# Reading a nanobody interface on a DUF6538 domain-containing protein, one edit at a time

The target is a DUF6538 domain-containing protein from the bacterial family Sphingomonadaceae, and the sequence used here may be only one domain of it. The binder is a nanobody, a single antibody domain that meets its target mainly through three loops, CDR1, CDR2 and CDR3. Every structure and every outcome below is computed, not measured, so whether any of these designs really binds is unknown.

Target sequence: MLKMRLMTHVRRSSDGGFEVRIVVPPDLQSTVGKANLTKRLGRLSMLEANRRAAPVICHFQRVLEQARAGCDDVGPPAQTALPMSRGQT

Starting binder sequence: EVQLVESGGGLVQAGGSLRLSCAASGFTISIGTSTWYRQAPGKEREWVAAINVNGTTNYADSVKGRFTISRDNSKNTVYLQMNSLKPEDTAVYYCNVAERLAEYVFRHYWGQGTQVTVSS

Here is the predicted structure of the unmutated complex.
């Protein structure tokens, strides 16, 4: 049984090696300052490339979470009835 | 004493215009990317527009051509000019500044929001 496929976000580079590449969503590109997060893995077997890619993918996904405005830093609660217009501090 | 304060929201008829302001105190607003979000009742928060430290702007497709983000560093304020307003633009609008502390570490500042209501 053969399961030798590249993981999502792992691709071959033009020099015959492998790289991790994650597209930065448009809403985050201004904050991150890049359109893609990339890391070269080098010339490896596919199995070793997938193994070394896993922590890089996790790291890049963490970067995007940290760049994304506030799942934990959200401003005032959104659940109350409509308040007065003009907002408050 | 660090805060962002949004203002300029209100009730407006469809086709009208509003200008929202996001004024920073306790820090310089241009230290990071300023972003406007909005959230309507019962919906997820939606990204609207951003202006980075270089002044480059980016917009969600739903507002492109109608909304303009800008920054006035002398007033430490970011603006959102909203033209050709539609009822679907009704939401609480929030300002965020993302300060880069390290290559992949960010600090977020949030305002409390300003209500925009567009009647048909």
């Amino acid at each position: 049984m053969l399961k030798m496929r590249l993981m999502t976000h792992v691709r071959r580079s033009s020099d015959g090696g492998f790289e991790v590449r994650i597209v930065v969503p448009p809403d985050l590109q201004s904050t991150v300052g890049k359109a893609n997060l990339t890391k070269r893995l080098g010339r490896l077997s596919m199995l070793e490339a997938n193994r070394r890619a896993a922590p890089v993918i996790c790291h890049f996904q963490r970067v995007l979470e940290q760049a994304r405005a506030g799942c934990d830093d959200v401003g005032p609660p959104a659940q109350t009835a409509l308040p007065m217009s003009r907002g408050q501090t | 004493e660090v805060q962002l304060v949004e203002s300029g929201g209100g009730l407006v008829q469809a086709g009208g215009s509003l200008r929202l302001s996001c004024a920073a105190s306790g820090f310089t607003i241009s230290i990071g990317t300023s972003t406007w979000y909005r959230q309507a009742p019962g919906k997820e928060r939606e990204w609207v527009a951003a202006i980075n430290v270089n002044g480059t702007t980016n917009y969600a497709d739903s507002v492109k051509g109608r909304f303009t983000i800008s920054r006035d560093n002398s007033k430490n304020t970011v603006y959102l000019q909203m033209n050709s307003l539609k009822p679907e633009d009704t939401a609480v609008y929030y300002c965020n500044v993302a300060e880069r502390l390290a290559e992949y570490v960010f600090r977020h500042y949030w305002g409390q929001g300003t209500q925009v209501t567009v009647s048909s």

Numbering simply counts along each chain, so the binder's numbers are not a standard antibody scheme.

The site has three parts. One is a helical stretch of the target from Pro26 to Val32. The second is another helical stretch, around Val63, Gln66 and Ala67. The third is the loop that follows, around Ala69. In the starting model, the binder's Thr33 (CDR1) and Asn52 (CDR2) sit on the target's Ser30, and Asn58 (CDR2) hydrogen-bonds to the backbone of Pro26. CDR3 covers the middle: Arg100 reaches the backbone of Thr31 and Val32, Tyr104 bonds to Lys34 and lies on Val63, Phe106 packs against Thr31, Gln66 and Ala67, and His108 bonds to the backbone of Gln66 and Ala67. Framework residues Tyr37, Arg45 and Trp110 gather at Ala69.

Each mutant below is compared with the parent, meaning the best design so far. The first parent is the starting binder.

1. His108, in CDR3, hydrogen-bonds through its side chain to the backbone of the target's Gln66 and Ala67 and also packs against Ala69. Val53, in CDR2, has no steady contact. Is the V53T, H108N variant a stronger or weaker binder than the parent? Weaker, by prediction, so the parent stays. The model does not settle where either new side chain goes. Asn108 is polar like histidine but smaller and without a ring, so it probably replaces only part of what His108 offers. Because the edits come together, V53T cannot be cleared of blame.

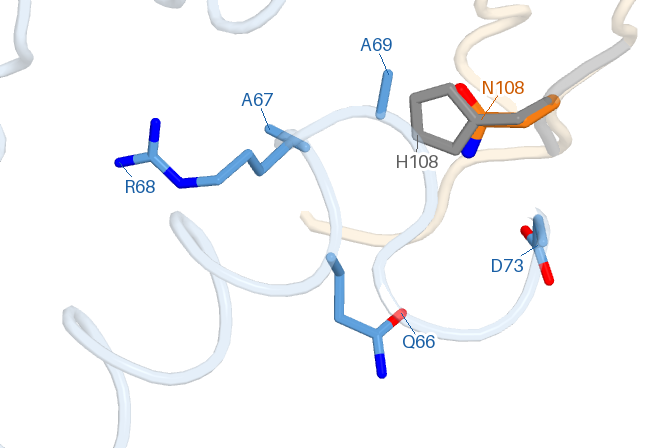
Close-up of H108N laid onto the earlier design's pose, with the old side chain gray, the new one orange and the target's residues blue, including Gln66, Ala67, Arg68 and Ala69. Only one of the repeated predictions is pictured each time, with dashes for its possible hydrogen bonds; the description keeps to bonds found in a majority of the models.

2. Now position 108 changes alone, from the same parent, whose His108 still holds the backbone of Gln66 and Ala67 and rests on Ala69. Say whether H108S raises binding. It doesn't; the prediction is that it lowers it, and the parent is kept. Ser108 has no reliably placed contact. Serine can still hydrogen-bond, but it is much smaller than histidine, and the likely cost is lost reach and packing surface.

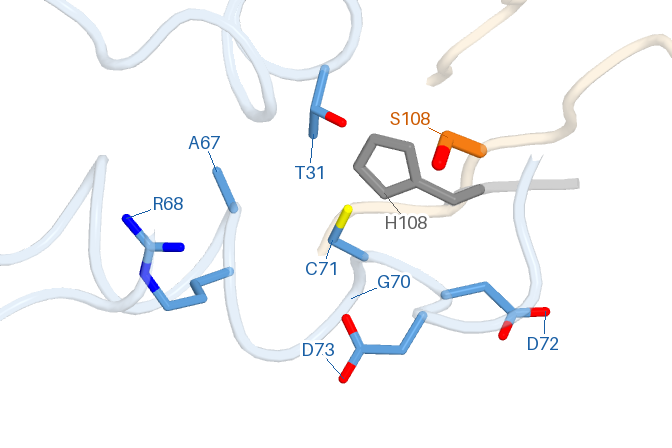
Close-up of H108S, with the target's Thr31, Ala67, Arg68, Gly70 and Cys71 among the residues drawn.

3. Thr56 lies in CDR2 and has no steady contact with the target. Isoleucine is a similar size but more greasy, having lost the hydroxyl. Following T56I, how does the mutant compare with the parent in its binding to the target? It is expected to bind comparably, and the edit is not carried forward. Ile56 only grazes the target's Ser30. The pose moves a little, and the binder's Arg45 loses its hydrogen bond to the backbone of Ala69. A faint touch gained and a bond lost elsewhere may roughly cancel.

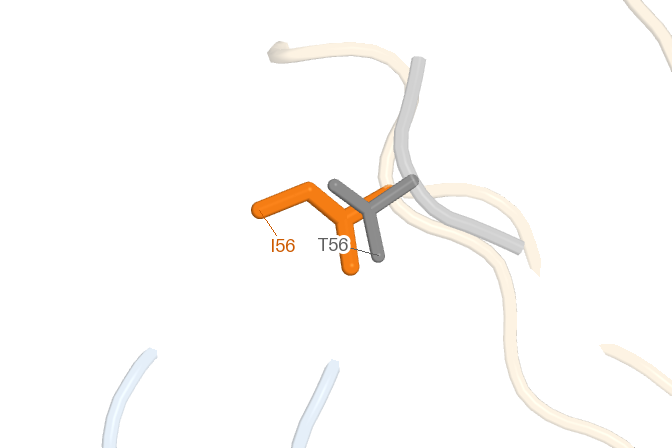
Close-up of T56I in CDR2, where no target residue is close enough to be drawn.

4. Val105 sits in CDR3 between two busy neighbors, Tyr104 and Phe106, yet it makes only slight contact with the target's Gln66. The edit swaps a small greasy side chain for a negatively charged one. Is the V105D variant a stronger or weaker binder than the parent? Neither; it is predicted to be about on par, and the parent stays. Asp105 finds no dependable place in the model. The plain inference is that Val105 was contributing little, so even a drastic change of chemistry has little to spoil.

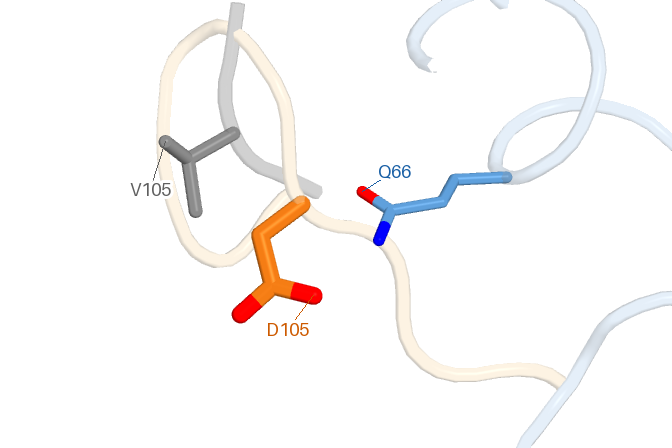
Close-up of V105D, with the target's Gln66 drawn.

5. Two edits arrive together. Arg100, in CDR3, hydrogen-bonds through its side chain to the backbone of the target's Thr31 and Val32. Ala50, in CDR2, just brushes Ser30. Say whether A50L, R100P raises binding. It doesn't; the mutant is predicted to bind less well, and the parent is retained. Neither Leu50 nor Pro100 is placed with any certainty. Proline's side chain cannot make the hydrogen bonds that arginine made, which may account for some of the loss, but the bulkier Leu50 could share the blame.

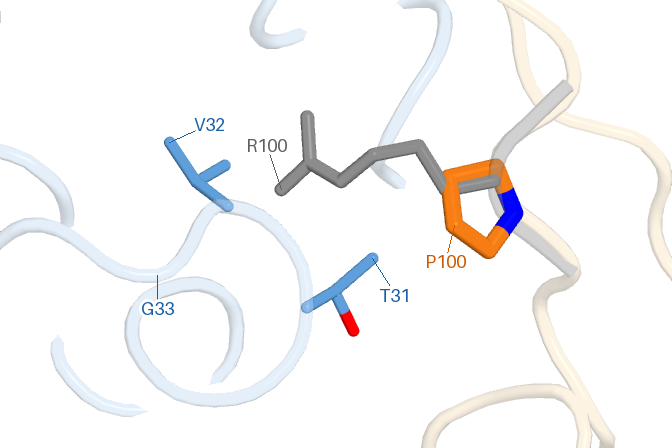
Close-up of R100P laid onto the earlier design's pose, with the target's Thr31, Val32 and Gly33 drawn.

6. Tyr104, in CDR3, hydrogen-bonds to the target's Lys34 and packs against Val63. Tyr109, near the end of the same loop, has no steady contact. Following Y104L, Y109R, how does the mutant compare with the parent in its binding to the target? It is predicted to bind better, and it becomes the new parent. Leu104 gives up the bond to Lys34 but now packs against His59, Arg62 and Val63. The pose shifts, and the neighboring Glu103 gains a hydrogen bond to His59 and packs on it too. Arg109 still touches nothing steadily. Leucine's greasy side chain suits a neighbor like Val63, though the pair was never split, so neither edit can claim the gain.

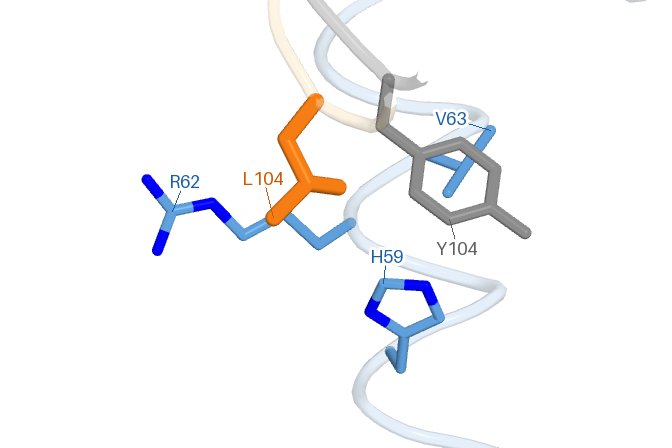
Close-up of Y104L, the old binder laid onto the new pose, with the target's His59, Arg62 and Val63 drawn.

7. In the new parent, Asn52 of CDR2 packs on the target's Ser30, while Arg100 of CDR3 has slipped to a light touch on Val32 and Val63. Both now become greasy. Is the N52L, R100M variant a stronger or weaker binder than the parent? Much weaker, according to the prediction, and the parent is unchanged. Neither new side chain is placed reliably. Together the edits remove a polar group and a positive charge, and the interface seems to miss at least one of them; the data do not say which.

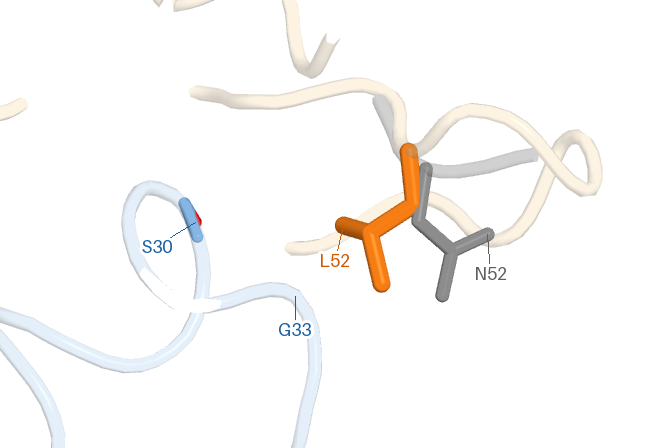
Close-up of N52L, with the target's Ser30 and Gly33 drawn.

8. Phe106 sits in the middle of CDR3 and packs against the target's Thr31, Gln66 and Ala67, bridging its two helical stretches. Leucine is also greasy, but smaller and not aromatic. Say whether F106L raises binding. It doesn't; a large drop is predicted, and the parent holds. The model finds no trustworthy position for Leu106. Since greasiness is kept, the likely loss is the size and flat face of the aromatic ring.

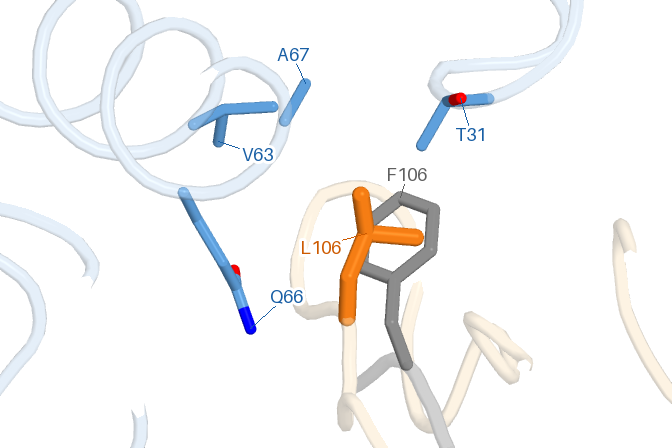
Close-up of F106L, with the target's Thr31, Val63, Gln66 and Ala67 drawn.

9. Glu103, in CDR3, hydrogen-bonds to the target's His59 and packs against it, contacts that appeared when the current parent did. The edit turns a negative charge into a positive one. Following E103K, how does the mutant compare with the parent in its binding to the target? It is predicted to bind worse, so Glu103 stays. Lys103 has no settled contact. Histidine can carry a positive charge of its own, so an acidic partner plausibly suits it better than a basic one.

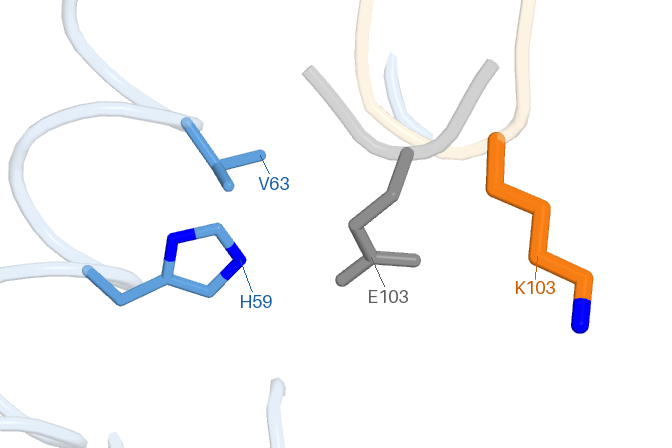
Close-up of E103K, with the target's His59 and Val63 drawn.

10. Back to Phe106, still packed on the target's Thr31, Gln66 and Ala67. This time the replacement is polar as well as small. Is the F106N variant a stronger or weaker binder than the parent? Far weaker, the model predicts, and the parent remains. Asn106 cannot be placed with assurance. As with leucine, the aromatic ring is gone, which remains the simplest explanation; having a polar group to offer Gln66 does not appear to compensate.

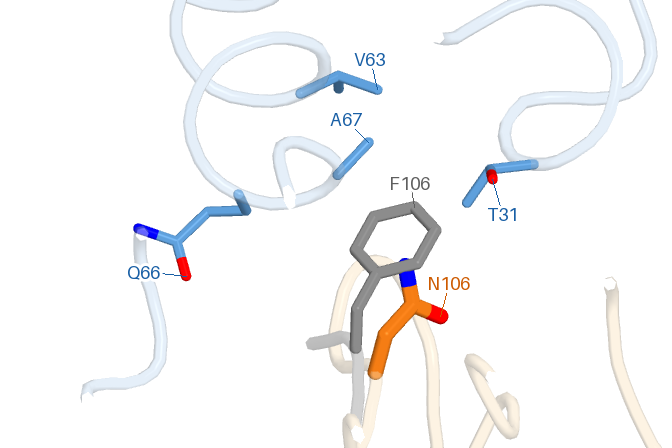
Close-up of F106N laid onto the earlier design's pose, with the target's Thr31, Val63, Gln66 and Ala67 drawn.

11. Thr33, in CDR1, hydrogen-bonds to the backbone of the target's Ser30 and packs on Ser30 and Thr31. Asn96, in CDR3, scarcely meets Ala69. Say whether T33V, N96Q raises binding. It doesn't; predicted binding is flat, and the parent is kept. Val33 still packs on Ser30 but lacks the hydroxyl for the bond, and Gln96 has no steady contact. The pose shifts: Arg100 regains a bond to the backbone of Val32 and His108 packs on Gly70, while Tyr37 and Trp110 leave Ala69 and Asn58 lets go of Pro26. Gains and losses probably offset one another.

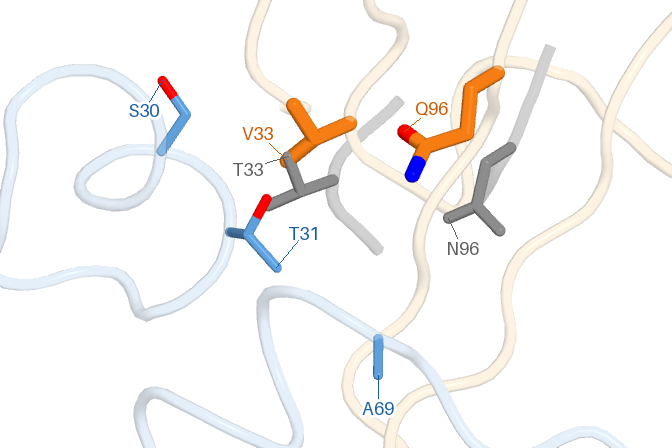
Close-up of T33V and N96Q, with the target's Ser30, Thr31 and Ala69 drawn.

12. Thr33 changes again, from the same parent, so its bond to the backbone of Ser30 and its packing on Ser30 and Thr31 are again at stake. With it goes Ile51, a CDR2 residue with no steady contact. Following T33A, I51T, how does the mutant compare with the parent in its binding to the target? It is predicted to bind far better, and it takes over as parent. Ala33 keeps its packing on Ser30 without the hydrogen bond, Thr51 lightly touches Ser30, and Ala98 of CDR3 now packs on Thr31. The smaller Ala33 may let the chains settle closer, but these modest contacts do not fully explain so large a gain, and the two edits are not separated.

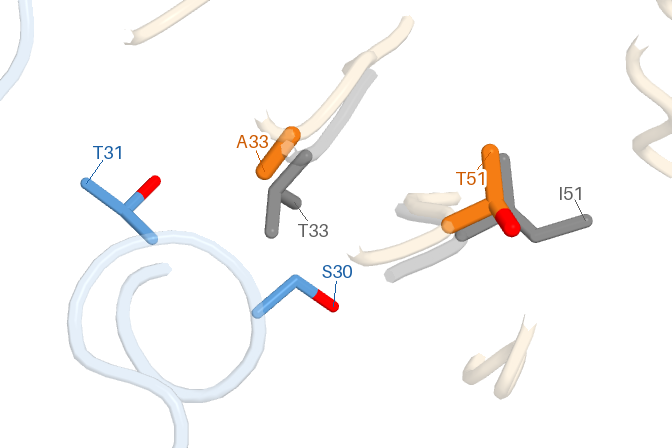
Close-up of T33A and I51T, with the target's Ser30 and Thr31 drawn.

13. Asn52 packs on the target's Ser30, and Leu104 packs on His59, Arg62 and Val63. One edit adds a negative charge; the other trims a greasy side chain. Is the N52E, L104V variant a stronger or weaker binder than the parent? Much weaker, by prediction, and the parent stands. Glu52 still packs on Ser30, but Val104 reaches only Val63, and Asn58 loses its bond to the backbone of Pro26. Valine is shorter than leucine, which fits the lost packing, though the new charge at 52 may matter as much.

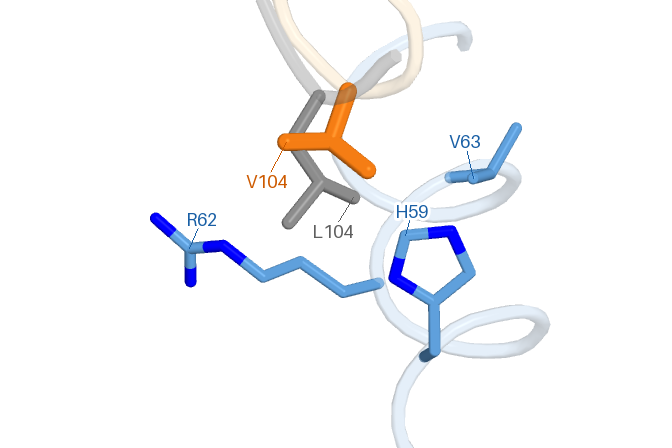
Close-up of L104V, with the target's His59, Arg62 and Val63 drawn.

14. In the current parent, His108 hydrogen-bonds to the backbone of the target's Ala67 and Arg68 and packs on Ala69. Glycine removes the side chain altogether. Say whether H108G raises binding. It doesn't; it is predicted to lower it, and His108 is kept. Gly108 has only a passing touch on Gly70. Arg45 picks up a bond to the backbone of Asp72, but Trp110 comes away from Ala69. With no side chain, position 108 can neither make the old bonds nor fill the space, and Arg45's new bond does not seem to make up for that.

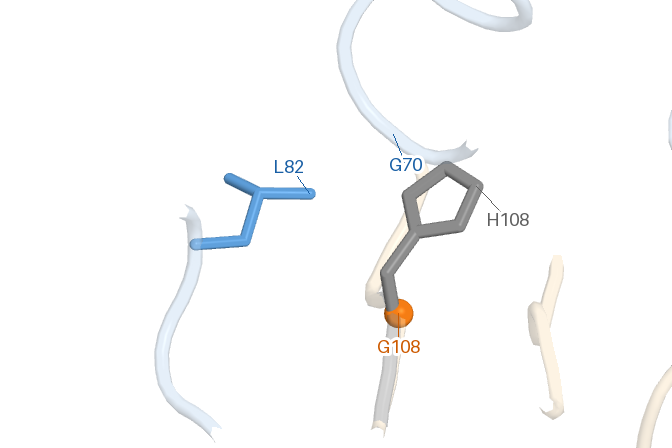
Close-up of H108G, the old binder laid onto the new pose, with the target's Gly70 and Leu82 drawn.

15. An earlier edit returns against a different background. Thr56, in CDR2, now grazes the target's Ser30. Following T56I, how does the mutant compare with the parent in its binding to the target? This time it is predicted to bind better, and it becomes the parent. Ile56 itself still just grazes Ser30. What changes is elsewhere: the pose shifts, and Arg45 gains a hydrogen bond to the backbone of Ala69, the very bond that was lost when this edit was first tried. The benefit therefore looks indirect, and dependent on the surrounding sequence.

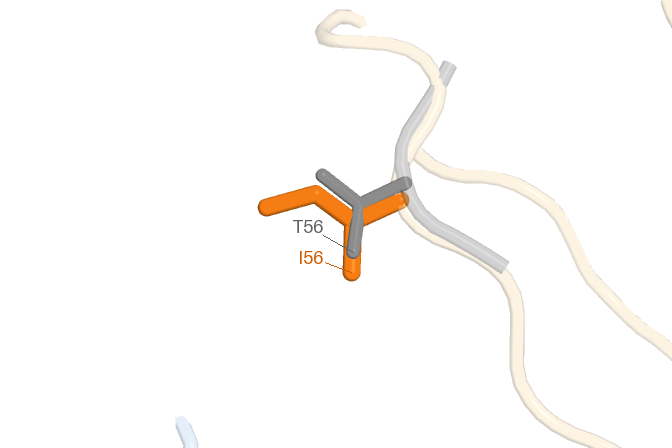
Close-up of T56I in the later parent, where no target residue is close enough to be drawn.

16. Phe106 still packs on the target's Thr31, Gln66 and Ala67. The replacement now is small and negatively charged. Is the F106D variant a stronger or weaker binder than the parent? Far weaker, in the prediction, and the parent is unchanged. Asp106 has no dependable position. Leucine, asparagine and aspartate differ widely in polarity and charge, yet all lack the aromatic ring, and that shared lack is the likeliest reason all three fail here.

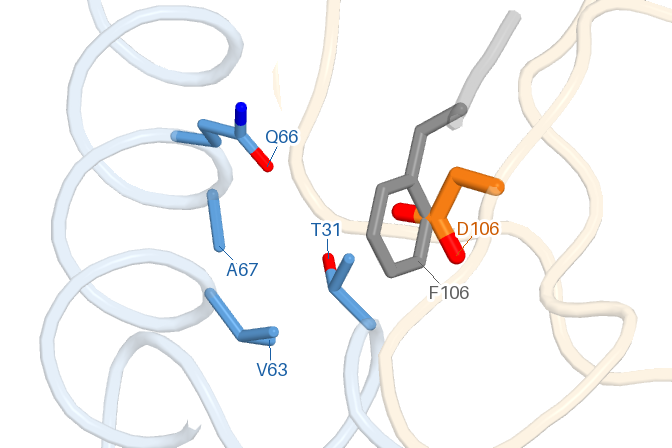
Close-up of F106D, with the target's Thr31, Val63, Gln66 and Ala67 drawn.

The best design overall is therefore the parent that carries T33A, I51T, T56I, Y104L and Y109R. It is predicted to bind far better than the starting binder, although the model is only moderately sure of its interface.

Final binder sequence: EVQLVESGGGLVQAGGSLRLSCAASGFTISIGASTWYRQAPGKEREWVAATNVNGITNYADSVKGRFTISRDNSKNTVYLQMNSLKPEDTAVYYCNVAERLAELVFRHRWGQGTQVTVSS

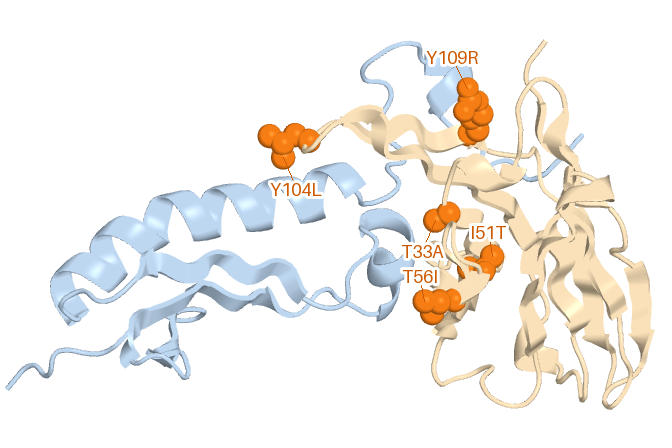
The whole final complex, with the target pale blue, the binder pale orange and the side chains that differ from the start shown as orange spheres.

What does this target want from a binder? The predictions favor a broad aromatic side chain at 106, set between the target's Thr31 and its Gln66 and Ala67; every substitute tried there costs a great deal. They favor histidine at 108, where the side chain can both bond to the backbone near Ala67 and pack on Ala69; asparagine, serine and glycine all do worse, though asparagine was tested only alongside another edit. Near His59, they favor an acidic residue at 103 over a basic one, and a leucine at 104 that also covers Arg62 and Val63, with the caution that 104 never changed alone.

Facing Ser30, a small residue at 33 appears sufficient, and the hydrogen bond from Thr33 looks dispensable. Asn52 and Arg100 are best left alone: each mutant that altered either one is predicted to be weaker, but always with a second edit present. Position 105 seems tolerant, at least of aspartate. Isoleucine at 56 helps only in the later background, a reminder that an edit judged neutral once may deserve a second look after the parent changes. The main things to avoid are shrinking the CDR3 side chains at 106 and 108, and placing a positive charge at 103 beside His59.